# Reshaping a nanobody against the molybdopterin synthase sulfur carrier subunit

Our target was the bacterial molybdopterin synthase sulfur carrier subunit.

Target sequence: MKIKLLGFGIVREIFGNQSIEIDVDEGLTVSGLRGVLETKYPKMMSLKSYMIALDEEYADENQEISNLHEIAVIPPVSGG

Starting nanobody, numbered sequentially along the chain: EVQLVESGGGLVQPGGSLRLSCAASGFTNDASNESWVRQAPGKGLEWIGRIRLTGRIDYNPSLESLVTISRDNSKNTLYLQMNSLRAEDTATYYCARRVFGFDLGGRMMDYWGQGTTVTVSS

Here is the predicted structure of the unmutated complex.
């Protein structure tokens, strides 16, 4: 399935675009998506942590991803 | 400091139109959604609509034909255009922003403006 990922802050720079589209297997979990991202974009590993949100809610690591989800990859940030 | 300030409220006749503004300042994070919510006197909060992280706009279906939400990124300002106003649209109108990943632990933080009052009366 094809999924679209929105990058914010430094993640946008790592992606080289505001968003990326990748092909993944059906049934991929959030934890599995982290593995895919870190393989494709090794600079993601330099972040101490980052959050994945599905439909504007932070996702559990075991949560399954679908191509209907709005997926956001959000780096850690300091309070403003 | 972060701040949301609504403006543009006031007295308007039935059938009239009004545009509300929500000016945001002090926000350094670009991962947020933005919403309009209203509260009529003596009533609970009624959600009007929001701009998602993707830029997609969702509306309360009962209000979709009467309102338009837009944003001016250069002014960091959210707008609510209201048309064909009725007495039942009399309310305090609030903007709110939900910020993702803004504190330790990745919690979401909600910020609200002070509200602007719209009165629809002859």
């Amino acid at each position: 399935m094809k999924i679209k990922l929105l990058g914010f802050g430094i993640v946008r720079e790592i992606f080289g675009n505001q968003s990326i589209e990748i092909d993944v297997d059906e049934g991929l979990t959030v934890s599995g998506l982290r593995g895919v991202l870190e393989t494709k974009y090794p600079k993601m590993m330099s972040l101490k942590s980052y959050m994945i949100a599905l439909d504007e809610e932070y996702a559990d690591e075991n949560q399954e991803i679908s191509n209907l989800h709005e997926i956001a990859v959000i780096p850690p940030v300091s309070g403003g | 400091e972060v701040q949301l300030v609504e403006s543009g409220g006031g007295l308007v006749q039935p059938g009239g139109s009004l545009r509300l503004s929500c000016a945001a300042s002090g926000f350094t994070n670009d991962a947020s959604n933005e919403s309009w919510v209203r509260q009529a006197p003596g009533k609970g909060l009624e959600w009007i609509g929001r701009i998602r992280l993707t830029g997609r706009i969702d509306y309360n279906p009962s209000l979709e034909s009467l309102v338009t939400i837009s944003r001016d990124n250069s002014k960091n300002t959210l707008y609510l255009q209201m048309n064909s106003l009725r007495a039942e649209d009399t309310a305090t109108y609030y903007c709110a922003r939900r910020v993702f990943g803004f504190d330790l632990g990745g919690r979401m933080m909600d910020y609200w403006g002070q509200g602007t009052t719209v009165t629809v009366s002859s």

Every structure and binding effect here was computed, and none was tested by experiment.

## F100L

Once F100L was made in CDR3, the predicted interaction with the target was undermined. The binder's Phe100 had rested against the target's Glu56, Tyr58 and Ile74. With leucine, the nanobody could not be placed reliably, so we can only infer that this patch preferred a broad, flat ring. The starting design remained our parent sequence, the best so far and the basis for the next variant.

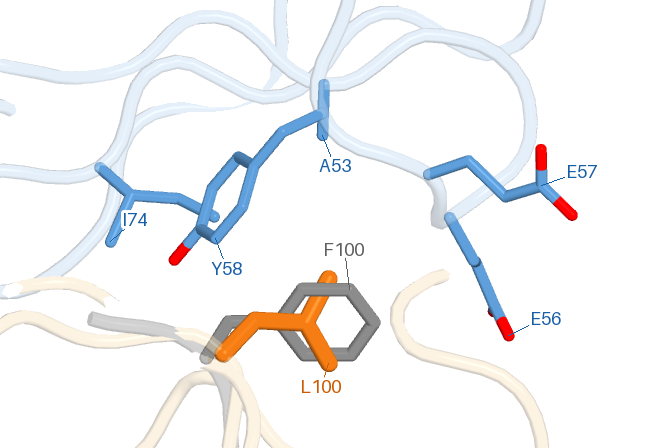
F100L, with the old side chain in gray, the new one in orange, and target Ala53, Glu56, Glu57, Tyr58 and Ile74 in blue. These views use one predicted model apiece and draw its polar contacts as dashes; the text counts only contacts that most of the models share.

## N29D, F100L and G101D

After N29D, F100L and G101D, the modeled interface was plausibly less stable than the parent's. The binder's Asn29 and Gly101 had only brushed the target, and again no dependable binding geometry emerged. Since F100L had hurt by itself, we learned little about the two aspartates.

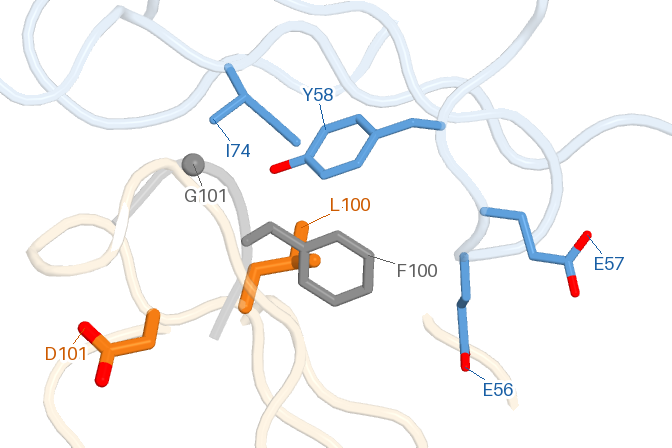
F100L and G101D beside target Glu56, Glu57, Tyr58 and Ile74.

## R50K

For R50K, in CDR2, the predicted effect on binding was favorable. Arginine had hardly reached the target's Glu56, whereas lysine formed a salt bridge with it. Notice that the charge stayed the same, so the gain probably came from how that charge was positioned. R50K entered the parent sequence.

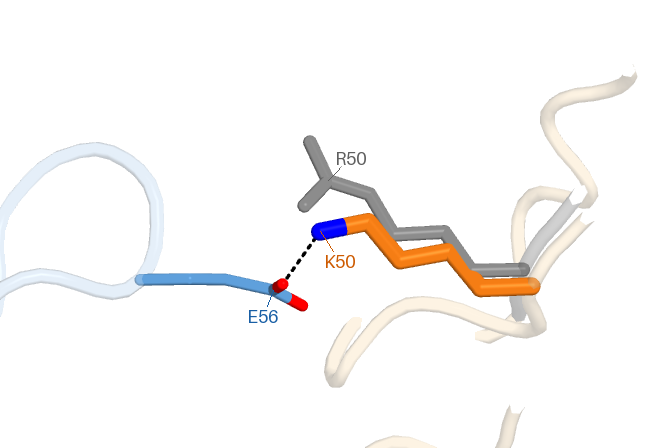
R50K next to target Glu56.

## G101D, F102A and M108P

Against that new parent, the computed outcome for G101D, F102A and M108P was a large gain, and all three CDR3 changes were carried forward.

Let's take them in turn. The binder's Asp101 kept a backbone hydrogen bond to target Tyr58, and also leaned on target Val77 and bonded to its backbone. At binder position 102, alanine traded target Ile74 for Tyr50, kept Met51, Pro75 and Pro76, and moved its backbone pairing from Val77 to Pro75. The binder's Pro108 sat on target Tyr58, as methionine had, and its Asp103 gained target Pro76. A smaller side chain and a stiffer loop may have improved the fit, but no single change could claim the credit.

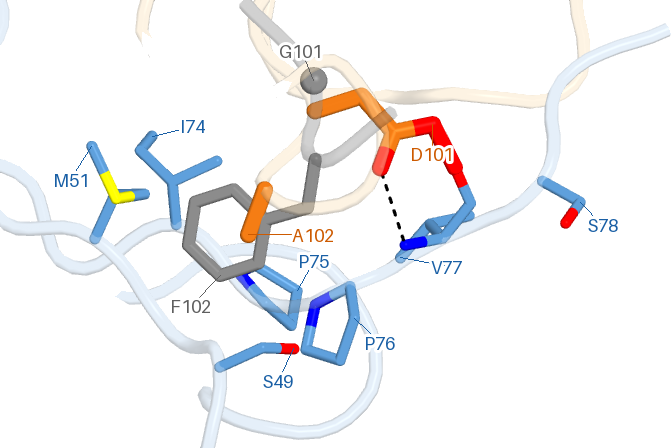
F102A and G101D among target Ser49, Met51, Ile74, Pro75, Pro76, Val77 and Ser78.

## F100L in the altered CDR3

This time the F100L variant was predicted to bind far worse than its parent. Phenylalanine had still covered target Glu56, Tyr58 and Ile74, and leucine again left the complex poorly defined. The altered loop apparently still depended on that ring.

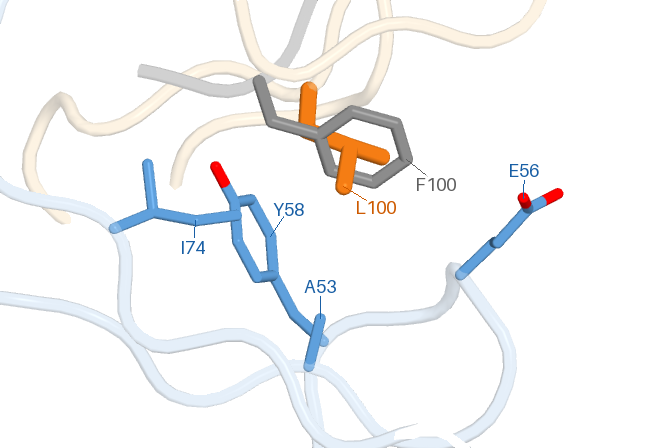
F100L facing target Ala53, Glu56, Tyr58 and Ile74.

## R52G, L53F and A102G

Once R52G, L53F and A102G were made, the modeled interaction was severely undermined. The binder's Arg52 had formed a salt bridge with target Glu70, its Leu53 had lain on target Phe8 and Glu56, and its Ala102 had nestled by target Pro75. Two glycines would remove side-chain contacts and loosen two loops, but without a trustworthy structure we could not divide the blame.

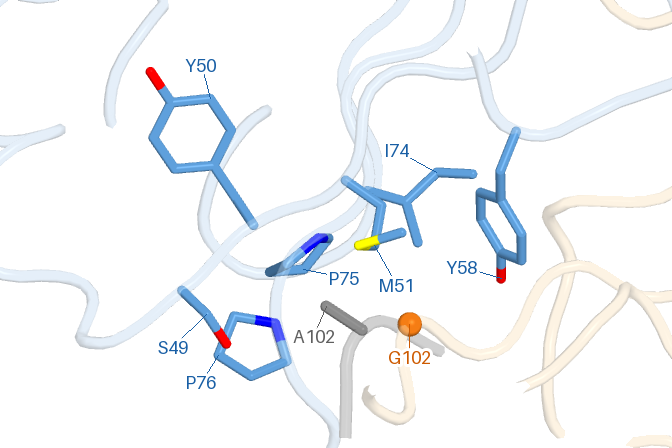
A102G among target Ser49, Tyr50, Met51, Tyr58, Ile74, Pro75 and Pro76.

## R56K

After R56K, the predicted interface was plausibly as stable as before. The binder's Arg56, in CDR2, had a salt bridge to target Glu70, which lysine only grazed. Perhaps this mattered little because the binder's Arg52 already paired with that glutamate. The parent sequence kept arginine.

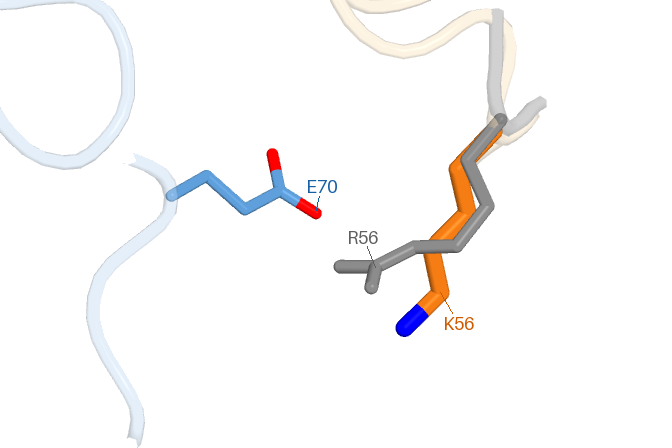
R56K beside target Glu70.

## N29L, D30V and P108G

Relative to the parent, the computed outcome for N29L, D30V and P108G was a heavy loss. Consider what the binder's Asp30 had done in CDR1: it lay against target Phe8, hydrogen-bonded to the Gly9 backbone and formed a salt bridge with Arg12. Valine did none of this. The binder's Gly108 also largely let go of target Tyr58, while its position 29 stayed marginal. Either set of lost contacts could have mattered.

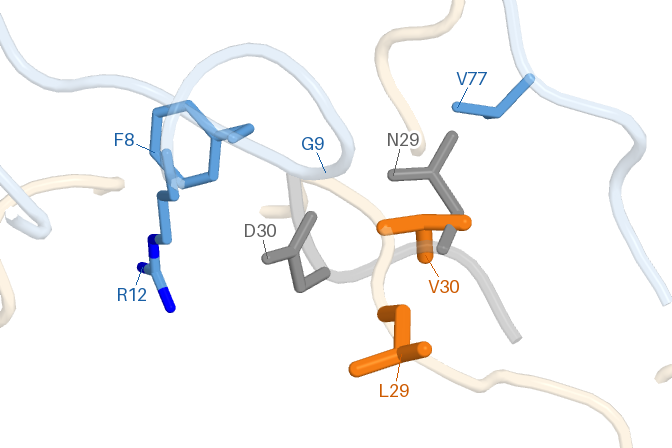
D30V and N29L near target Phe8, Gly9, Arg12 and Val77.

## T54S and D101G

The variant with T54S and D101G probably bound better, according to the prediction. In the parent, the binder's Thr54 had simply rested on target Glu70, whereas serine hydrogen-bonded to it. Returning binder position 101 to glycine gave up its contacts with target Val77 but preserved the backbone bond to Tyr58. Meanwhile, the binder's Ala102 gained target Ser49, and its Leu104 gained target Val77.

Both changes joined the parent sequence. We could not separate them, but Asp101 was evidently dispensable in this setting.

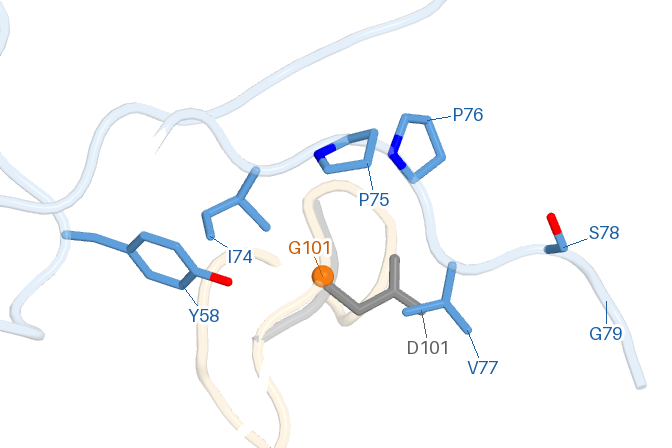
D101G alongside target Tyr58 and the stretch from Ile74 to Gly79.

## D30R and A102T

Once D30R and A102T were made, the predicted interaction was greatly weakened. The binder's Arg30 abandoned target Phe8, Gly9 and Arg12 for Val77, perhaps repelled by the like charge of Arg12. Its Thr102 lost the backbone pairing with target Pro75, and its Asp103 and Leu104 lost contacts too, suggesting that a branched side chain displaced the loop.

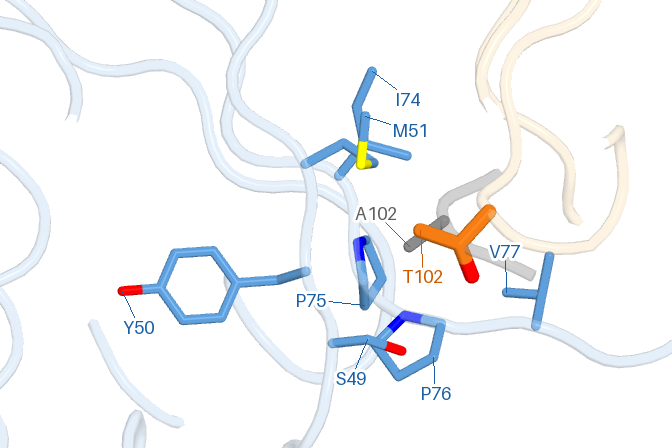
A102T between target Ser49 to Met51 and Ile74 to Val77.

## R52N and L53V

After R52N and L53V, the modeled interface was plausibly far less stable. In this parent, the binder's Arg52 formed salt bridges with target Asp55 and Glu70, while the short, neutral asparagine only rested on Glu56. Valine preserved leucine's contacts, which made the missing arginine the likelier cause.

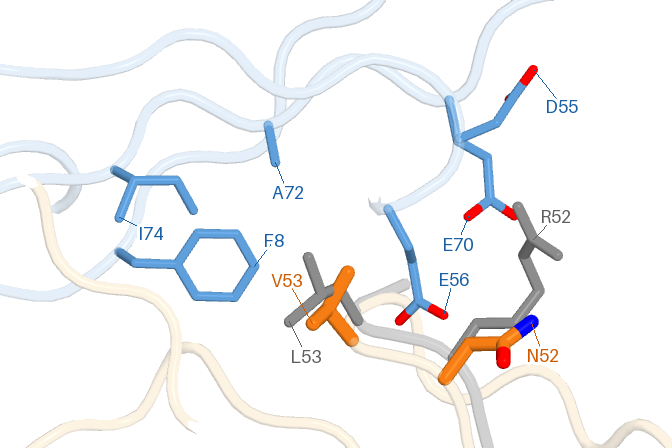
L53V and R52N with target Phe8, Asp55, Glu56, Glu70, Ala72 and Ile74.

## D30T and F100V

Compared with the parent, D30T with F100V came out as a large predicted loss. No reliable arrangement of the complex was found. The changes removed both the charge that had paired with target Arg12 and the ring that had met target Tyr58 and Ile74, so either could have contributed.

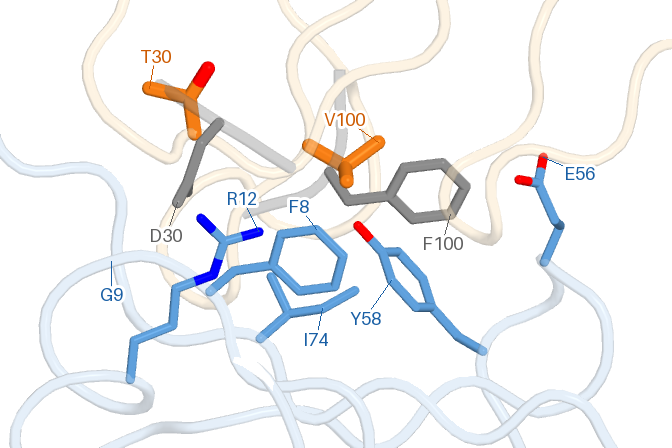
F100V and D30T with target Phe8, Gly9, Arg12, Glu56, Tyr58 and Ile74.

## A31I, K50Y and D103A

The variant carrying A31I, K50Y and D103A was expected to bind far worse. The binder's Ile31 reached beyond target Phe8 to Ile74 and Pro75, but its neighbor Asp30 lost its hold. Tyrosine could not replace lysine's salt bridge to target Glu56, and alanine gave up Asp103's close fit against target Pro76 and Val77, including the hydrogen bond. Extra hydrophobic contact apparently did not repay these losses.

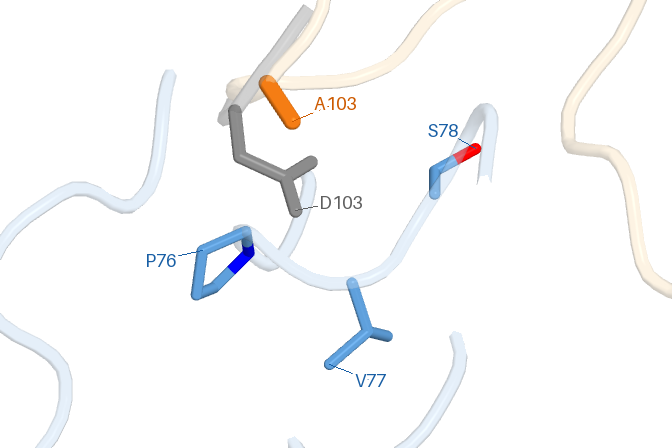
D103A beside target Pro76, Val77 and Ser78.

## N33W, R52H and G106V

Once N33W, R52H and G106V were made, the computed interaction was badly undermined. The binder's Trp33 lost asparagine's hydrogen bond to target Glu56. Its His52 made one there instead, but lacked the bridges to target Asp55 and Glu70, and its Ser54 lost the bond to Glu70 too. Binder position 106 stayed peripheral, so the disrupted polar network seemed the better explanation.

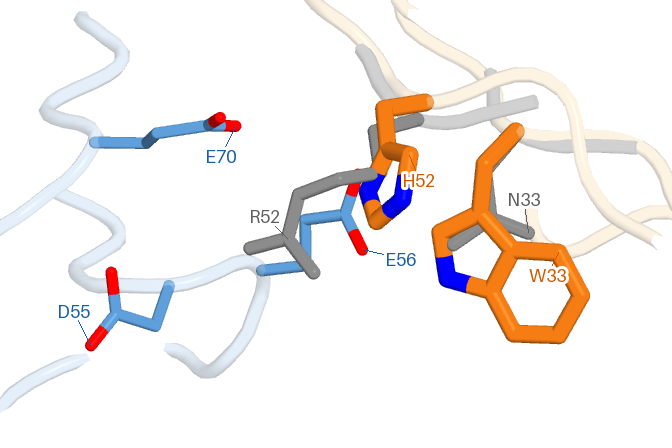
R52H and N33W facing target Asp55, Glu56 and Glu70.

## A31V and R52T

After A31V and R52T, the predicted interface was plausibly less stable. Threonine lost the salt bridges to target Asp55 and Glu70. Valine still met target Phe8, but the binder's Asp30 came away, just as it had in the variant with A31I. That hinted at crowding from a larger neighbor, although neither change was tried alone.

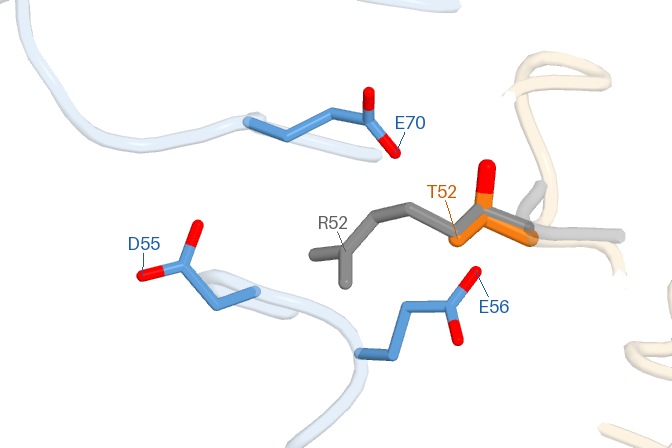
R52T near target Asp55, Glu56 and Glu70.

## R52Q and D103T

With the parent as our reference, the computed outcome for R52Q and D103T was a major loss. Glutamine, though fairly long and polar, had no charge to offer target Asp55 and Glu70. The binder's Thr103 only skimmed target Val77, and its Ala102 lost target Ser49, Tyr50 and the backbone bond to Pro75. Both CDR2 and CDR3 had surrendered contacts.

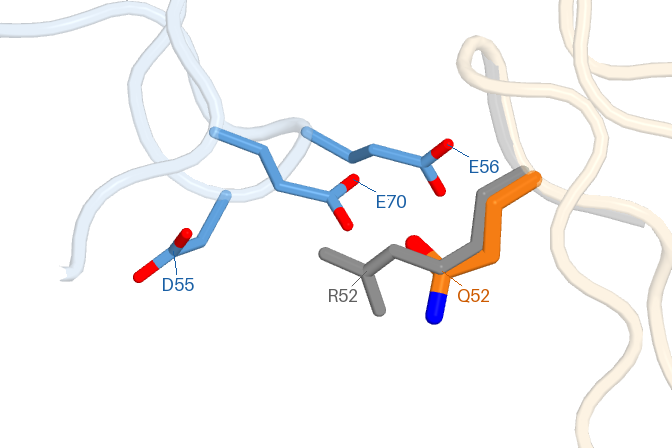
R52Q opposite target Asp55, Glu56 and Glu70.

## D30P, N33S and R107P

The D30P, N33S and R107P variant probably bound far worse, as modeled. The binder's Pro30 kept target Phe8 but lost Gly9 and Arg12, suggesting that nonpolar contact was not enough there. Its Ser33 still hydrogen-bonded to target Glu56, though neither Ser33 nor Arg52 pressed against that residue, and its Pro107 made no lasting contact. New packing by the binder's Ser54 and Phe100 did not compensate.

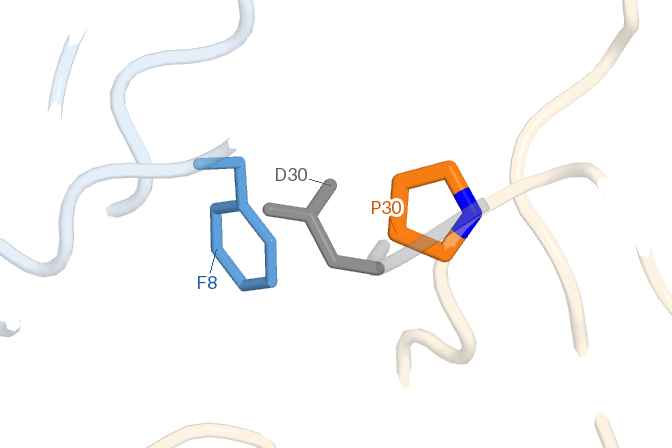
D30P by target Phe8, with the old binder laid onto the new pose.

## L53F, R56L and G106S

Once L53F, R56L and G106S were made, the predicted interaction was weakened. The binder's Phe53 kept leucine's contacts and added target Ala72, its Leu56 lost the bridge to target Glu70, and its Ser106 remained on the fringe. Recall that R56K had lost the same bridge without a clear penalty, so the contacts did not fully explain this result.

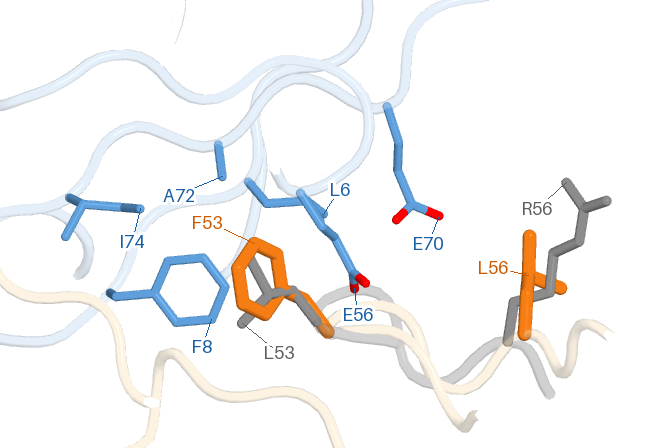
L53F and R56L among target Leu6, Phe8, Glu56, Glu70, Ala72 and Ile74.

## A102M and G106W

After A102M and G106W, the modeled interface was plausibly much less stable. Methionine left alanine's niche among target Ser49, Tyr50, Pro75 and Pro76, and the binder's Asp103 and Leu104 shed contacts, although its Ala31 and Gly101 gained some. Tryptophan scarcely met target Tyr58. Methionine may have been too long for this loop arrangement, but we could not exclude an effect of the tryptophan.

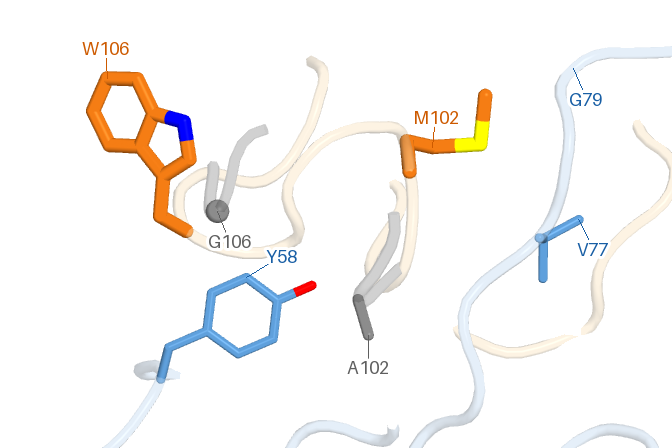
A102M and G106W near target Tyr58, Val77 and Gly79, with the old binder laid onto the new pose.

## R50K, T54S, F102A and M108P together

The best design in the series differed from the start by R50K, T54S, F102A and M108P. It was predicted to bind far better, and its interface was modeled with confidence.

Final sequence: EVQLVESGGGLVQPGGSLRLSCAASGFTNDASNESWVRQAPGKGLEWIGKIRLSGRIDYNPSLESLVTISRDNSKNTLYLQMNSLRAEDTATYYCARRVFGADLGGRPMDYWGQGTTVTVSS

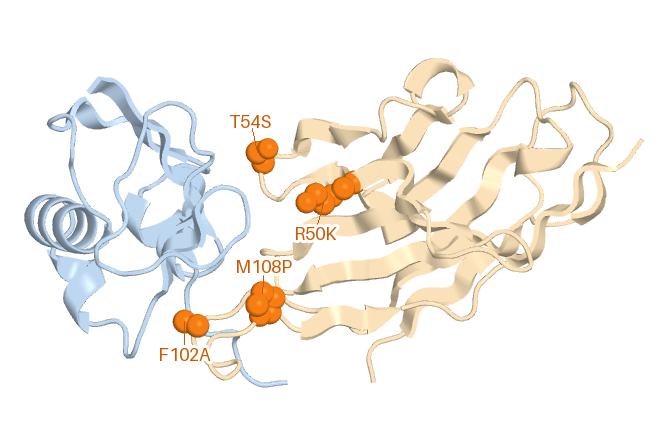
The whole final complex, with the target in pale blue, the binder in pale orange and the side chains that differ from the start as orange spheres.

So what did this target want from a binder? Opposite its acidic Asp55, Glu56 and Glu70, the predictions favored positive charges and hydrogen-bond donors: the binder's Lys50 and Arg52, supported by Asn33 and Ser54. Binder position 56 accepted either arginine or lysine. Around target Phe8, Gly9 and Arg12, they favored the binder's acidic Asp30, with a small Ala31 and a nonpolar Leu53 also lying on Phe8.

In CDR3, the predictions favored an aromatic Phe100 against target Glu56, Tyr58 and Ile74. The best loop also placed a small Ala102 where its backbone could pair with target Pro75, set Asp103 and Leu104 against target Val77, and met target Tyr58 with Gly101 and Pro108.

The clearest thing to avoid was leucine at binder position 100, which was predicted to hurt even alone. Variants also fared worse when they removed the binder's charges at 30, 52 or 103, enlarged Ala31, or replaced Ala102 with glycine or something bulkier. Those changes always came in combinations, so treat each of these warnings as an inference.